Designing a minibinder against a Sphingomonadales dehydrogenase

The target was a dehydrogenase from Sphingomonadales.

Target sequence: MKKSLLICAMTALAFSSGASAARETVAQKGEARLAKMLEGRVAGEPRSCIPVMLSDRLQVIDQTAVVYDAGKTIYVARPQNPKSLDSDDILVIKRFGSELCKQDVIHTIDRTMGFMTGVIFLDDFVPYTKP

Starting binder sequence: SNEPVMVLPLKYVVPELAEDLGKDTIEFTKDGDTLSADINDKWQAEARYNPESEQYSGEISTKDGKESYLIVLRQ

Predicted starting complex, target first:
Amino acid sequence: MKKSLLICAMTALAFSSGASAARETVAQKGEARLAKMLEGRVAGEPRSCIPVMLSDRLQVIDQTAVVYDAGKTIYVARPQNPKSLDSDDILVIKRFGSELCKQDVIHTIDRTMGFMTGVIFLDDFVPYTKP
Amino acid sequence: SNEPVMVLPLKYVVPELAEDLGKDTIEFTKDGDTLSADINDKWQAEARYNPESEQYSGEISTKDGKESYLIVLRQ
């Protein structure tokens, strides 16, 4: 993978090689954002279910992960099919009680017409905790 | 600030919820970073904007807190 993006940014006026400038993919941008969120944290044991008490702390990182930021701990679950994670769609999860589990049915729906665009299957939630 | 700013179409994915709500969509109003809907005697919805993700996240829930759907959508 080209690492010339930084060089391209430094030489924006110099057409160092016209069509050769590499752009970060959606997946690369997602991984970089996830890495920044997890800085200084230590991975714990994977879990199938996590408590989600504050539903406004849930987010999607496109093609990368579903993330629940509980403050001291950030829970990260990766999609089995990364392309299924697209925040342009509405994510809807029926849950029972206050937990979110990887086996819960996660629908994506088209925000305009309301038809189902897919189902997301997650791997285990990995907790990342500040020491 | 009570005009609907977002309509969530539920008919095709969650028809049992739409039937229970008595409508096919949820119309949110926006107040600052919060989208909210007082749907009926049983159901409400709320989602809050996260500027880091540029997403609203929240839930459609019963007022007694026993049932909920987590939702995530972008602005």

Nothing here was measured; every structure and effect on binding was predicted.

1. The binder edits Val7Ile, Glu67Asp and Ile71Met left predicted binding about the same, so the starting design remained the current lead. Positions 7 and 67 lost only marginal contacts. On binder strand 6, Ile71 had rested against target Val92, whereas the more flexible methionine only grazed target Leu91 and Val92.

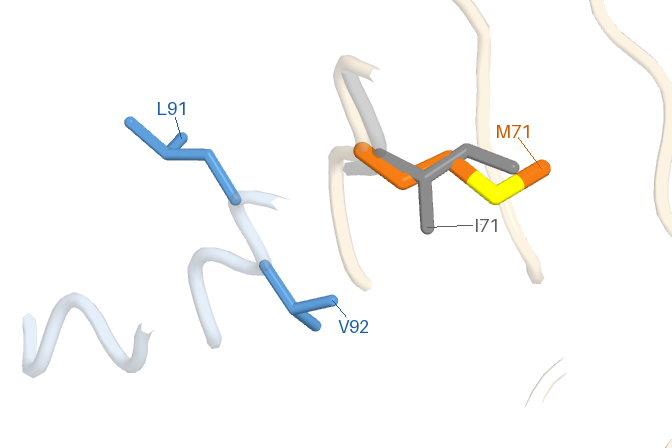
Ile71Met is shown with the old side chain gray, the new one orange, and target Leu91 and Val92 blue. The close-ups each come from a single predicted structure, whose polar contacts are dashed; some don't hold up in repeat predictions, and the text doesn't count them.

2. Leu8Val, Glu67Trp and Arg74Asn made little difference to predicted binding and were dropped. On binder strand 6, Asn74 replaced arginine's salt bridge to target Asp88 with a hydrogen bond, and Trp67 leaned on target Lys94. The shorter Val8 drew back from target Ile90. Gains and losses may have balanced.

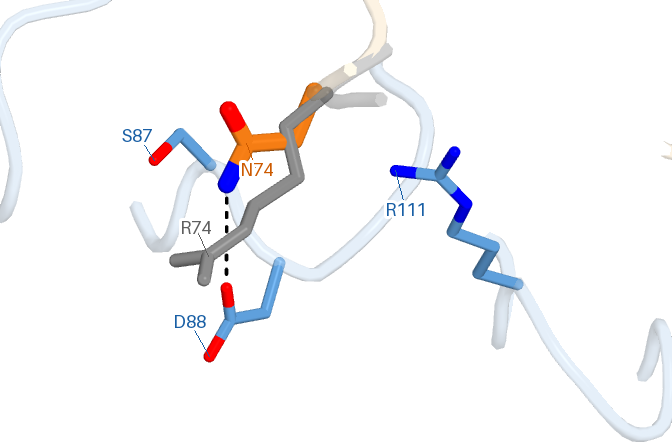
Arg74Asn is shown with target Ser87, Asp88 and Arg111.

3. Val7Arg was predicted to bind much like the current lead and was not kept. This strand 1 position stayed peripheral: valine had brushed target Arg111, and arginine added only a glancing contact with target Ile90.

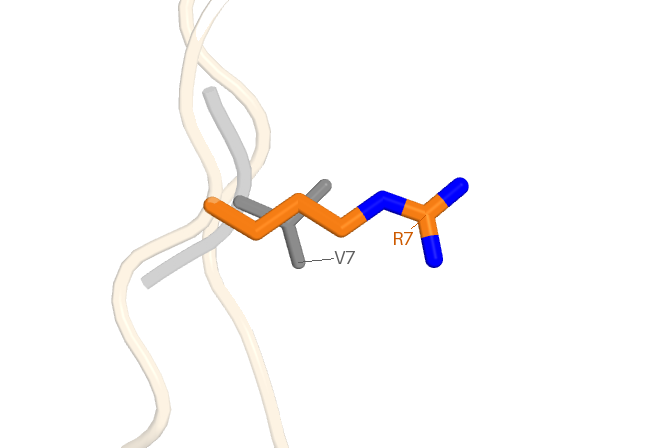
Val7Arg is shown with no target residue close enough to draw.

4. With Pro9Phe, Tyr12Phe and Glu52Asp, predicted binding held level and the current lead stood. Binder Phe9 lay against target Gly114, as proline had. Phe12 lost that contact but kept target Phe115, suggesting that this aromatic pairing needed no hydroxyl. In another binder loop, the Asp52 backbone gained a hydrogen bond to target Arg33.

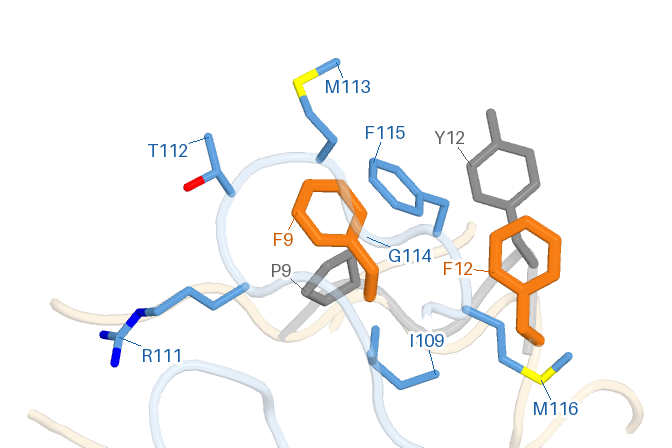
Pro9Phe and Tyr12Phe are shown near target Gly114 and Phe115.

5. Val14Thr, Gly58Ser and Arg74Met were predicted to weaken binding and were discarded. Binder Met74 lost the salt bridge to target Asp88 and, unlike asparagine, offered no hydrogen bond instead, a plausible cost. However, polar Thr14 also lost a faint contact with target Val92, and binder positions 8, 9 and 12 shed packing, so the cause was uncertain.

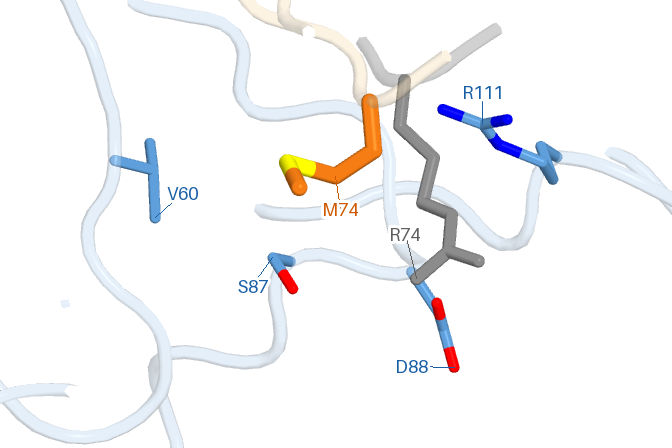
Arg74Met is shown with target Val60, Ser87, Asp88 and Arg111.

6. Pro9Ile, Leu70Met and Ile71Val left predicted binding essentially unchanged and were not adopted. On binder strand 6, Leu70 had nestled among target Val52, Ser55, Leu58, Ile93, Arg95 and Leu100. Methionine, also sizeable and nonpolar, retained much of that packing and the backbone hydrogen bond to Ile93. Binder Ile9 and Val71 kept their predecessors' partners.

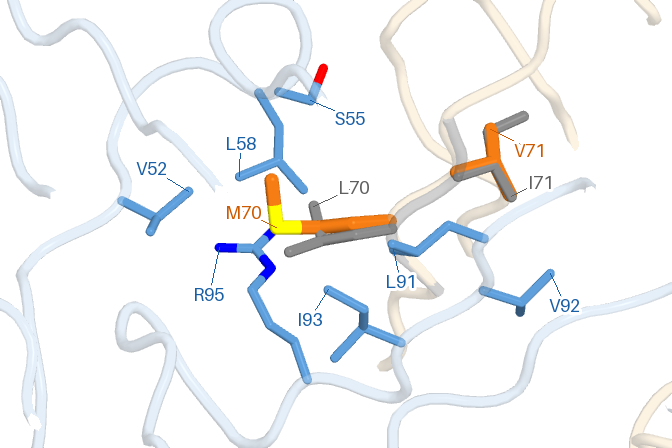
Leu70Met and Ile71Val are shown among target Val52, Leu58, Val92, Ile93 and Arg95.

7. The variant carrying Met6Phe, Leu8Met and Val13Ala was predicted to bind better and became the current lead. On binder strand 1, Met6 had only skimmed target Arg111, whereas Phe6 joined Met8 against hydrophobic target Ile90. In the following loop, Ala13 kept target Ile109 and added Phe115 and Met116, perhaps because a smaller side chain let the loop settle closer. The individual contributions were not separated.

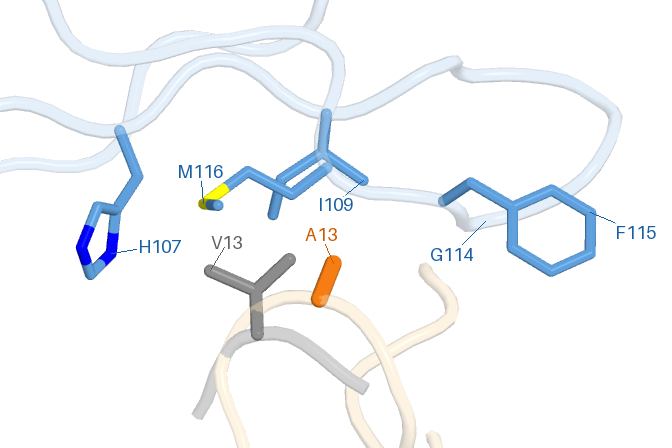
Val13Ala is shown with target Ile109, Phe115 and Met116.

8. Predicted binding was far weaker with Ala13Leu, Ser53Lys and Leu70Ala, which were rejected. Binder Ala70 kept its backbone bond but packed only against target Arg95, probably leaving the hydrophobic pocket unfilled. In the binder loops, bulkier Leu13 lost target Phe115 and Met116, while Lys53 gained target Met37. Either loss of packing could have contributed.

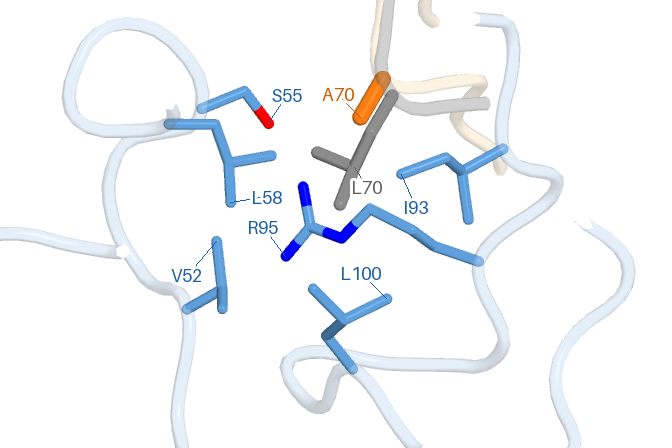
Leu70Ala is shown with target Val52, Ser55, Leu58, Ile93, Arg95 and Leu100.

9. Met8Leu, Ala13Pro and Leu73Phe had no clear effect on predicted binding and were set aside. Pro13 gave up alanine's packing, but neighbouring binder Lys11 and Tyr12 gained backbone hydrogen bonds to target Gly114, possibly compensating. Binder Leu8 and Phe73 both maintained contact with target Ile90.

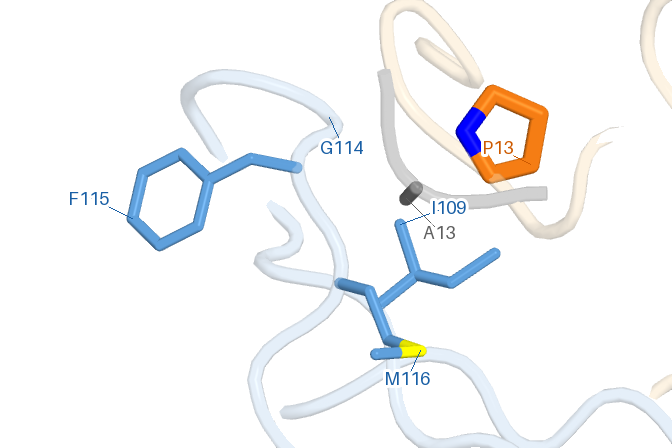
Ala13Pro is shown with target Ile109, Gly114, Phe115 and Met116.

10. The variant with Glu16Asp, Gln55Glu and Leu70Ile was predicted to bind worse and was dropped. Binder Ile70, branched nearer the backbone than leucine, lost target Val52, Ser55, Leu58 and Leu100. On strand 5, Glu55 kept its hydrogen bond to target Val60 but no longer packed there, and helical Asp16 lost a slight contact with target His107. Reduced packing was a possible cause, though no edit was isolated.

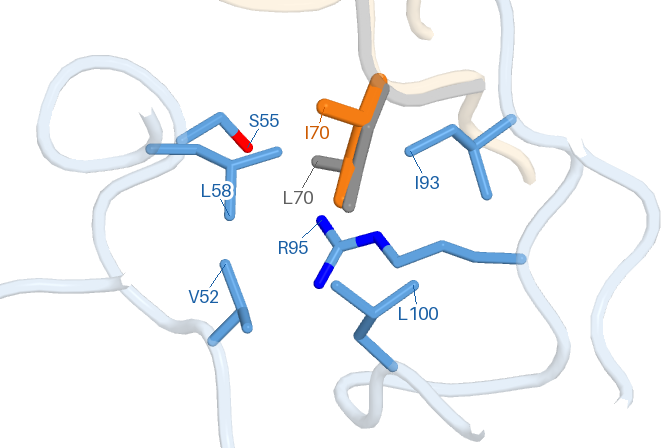
Leu70Ile is shown with target Val52, Ser55, Leu58, Ile93, Arg95 and Leu100.

11. Ser53Asn, Tyr69Gly and Leu73Val were predicted to weaken binding greatly, and the current lead stayed. Binder Tyr69 had covered target Val92, Ile93 and Lys94; glycine removed nearly all of this contact and may have loosened strand 6. Val73 still met target Ile90. New hydrogen bonds from Asn53 to target Arg33 and Val60 evidently did not compensate.

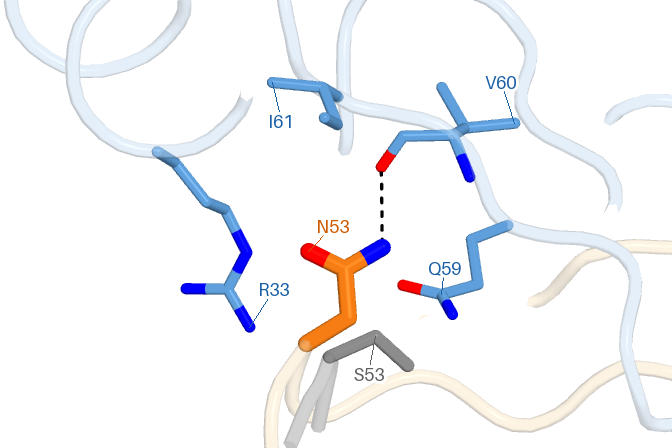
Ser53Asn is shown with target Arg33, Gln59, Val60 and Ile61.

12. Tyr12Arg, Ser57Tyr and Ile71Met gave much weaker predicted binding and were discarded. On binder strand 5, the small Ser57 had hydrogen-bonded to the target backbone at Ser55, Asp56 and Leu58. Tyrosine exchanged those bonds for one to target Val60, perhaps being too large for the original niche. Binder Arg12 gained packing on target Gly114, but Met8 lost target Ile90 and Met71 eased away from target Val92.

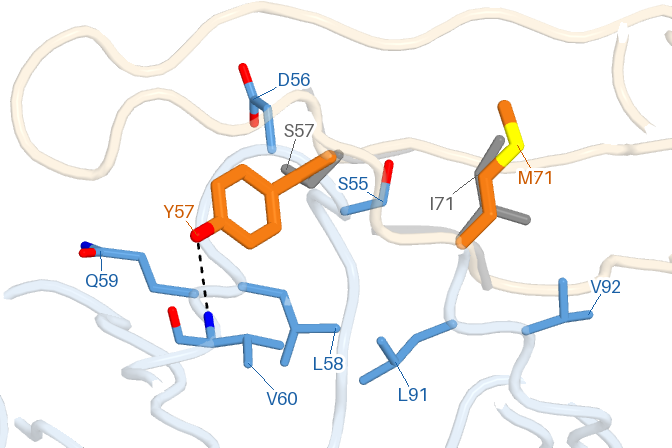
Ser57Tyr and Ile71Met are shown with target Ser55, Asp56, Leu58, Val60 and Val92.

13. Pro9Arg, Glu52Asp and Leu73Phe were predicted to strengthen binding and entered the current lead. Where binder Pro9 had rested on target Gly114, the long arginine hydrogen-bonded to the backbone of target Thr112 and lay along Met113. The Asp52 backbone bonded to target Arg33, and Phe73 kept target Ile90. These last two edits had appeared in neutral variants, which pointed to Arg9 without proving its role.

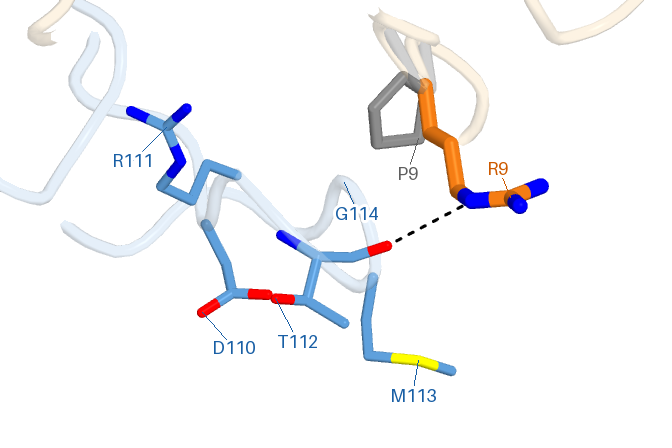
Pro9Arg is shown with target Thr112, Met113 and Gly114.

14. Predicted binding was stronger with Val14Leu alone, and this variant became the current lead. In the binder loop, valine had scarcely reached target Val92 and Ile109. Leucine, one carbon longer, packed against both, so the gain probably came from filling a hydrophobic gap.

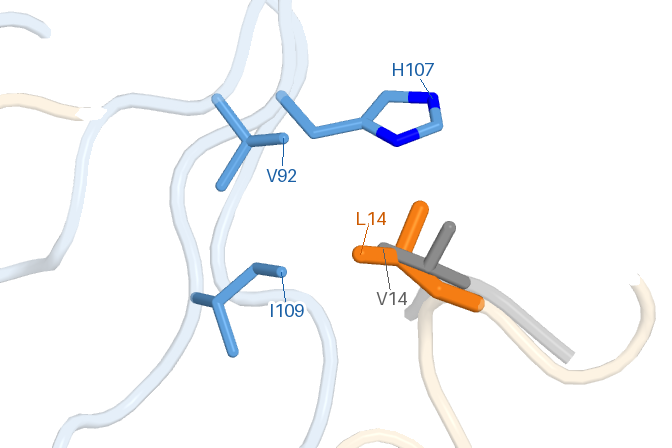
Val14Leu is shown with target Val92, His107 and Ile109.

15. Ser57Gln, Leu70Ile and Phe73Trp left predicted binding similar and were not retained. Unlike tyrosine, binder Gln57 still bonded to the target backbone around Leu58, and Trp73 stayed on target Ile90. Ile70 lost target Ser55 and Leu100 but this time kept Leu58, which may help explain the contrast with variant 10.

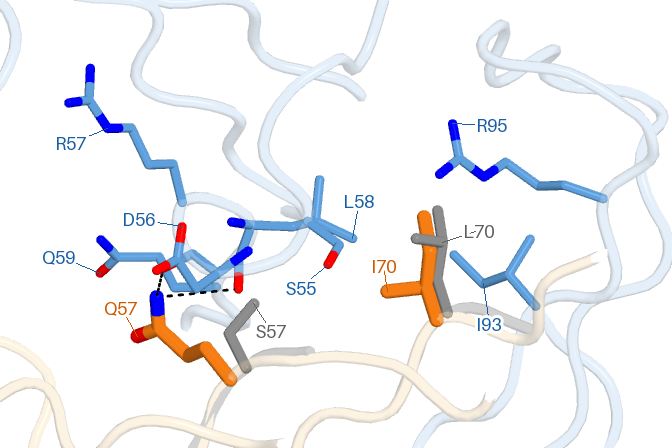
Leu70Ile and Ser57Gln are shown with target Asp56, Leu58, Gln59, Ile93 and Arg95.

16. With Ala13Gln, Ser68Trp and Tyr69Trp, the design was predicted to bind worse and was rejected. On binder strand 6, Trp68 replaced serine's side-chain hydrogen bond to target Arg95 with packing, and binder Glu59 lost its salt bridge to that arginine. Gln13 traded target Met116 for a bond to the backbone of target Asp110, while Trp69 preserved tyrosine's contacts. Depriving Arg95 of polar partners may have outweighed the gains.

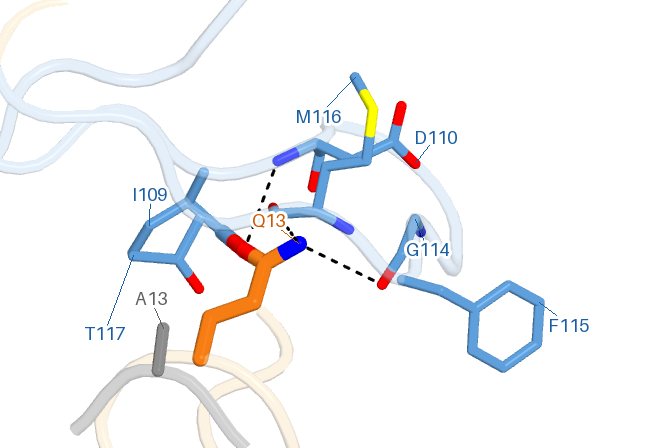
Ala13Gln is shown with target Ile109, Asp110, Phe115 and Met116.

The best design was variant 14, which carried Met6Phe, Leu8Met, Pro9Arg, Val13Ala, Val14Leu, Glu52Asp and Leu73Phe. It was predicted to bind far better than the starting design, with a confidently modelled interface.

Final binder sequence: SNEPVFVMRLKYALPELAEDLGKDTIEFTKDGDTLSADINDKWQAEARYNPDSEQYSGEISTKDGKESYLIVFRQ

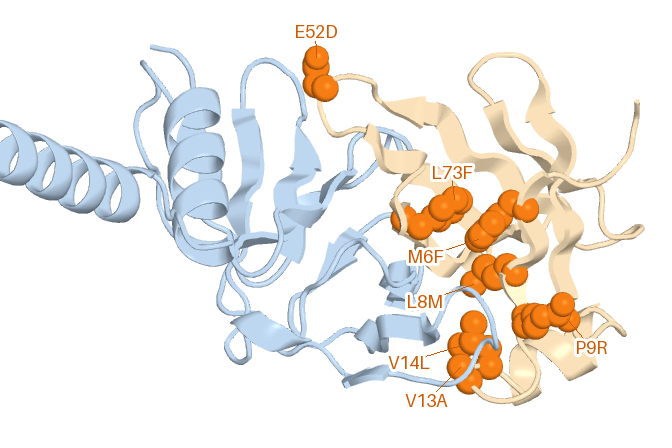
The final complex is shown with the target pale blue, the binder pale orange and the changed side chains as orange spheres.

The predictions favored a binder whose strand 6 paired with the backbone of target Leu91, Ile93 and Arg95, carrying an aromatic residue at 69 and a leucine-sized hydrophobe at 70. They also favored nonpolar side chains at binder positions 6, 8 and 73 around target Ile90, a small residue at 13, and leucine at 14 to span target Val92 and Ile109.

The preferred polar contacts joined binder Arg9 and Ser57 (or Gln57) to the target backbone, binder Glu59 and Ser68 to target Arg95, and binder Arg74 (or Asn74) to target Asp88. Judging from combined edits only, the changes to avoid were stripping the side chain from binder position 69 or 70, placing large rings at 57 or 68, lengthening 13, and leaving target Asp88 without a polar partner.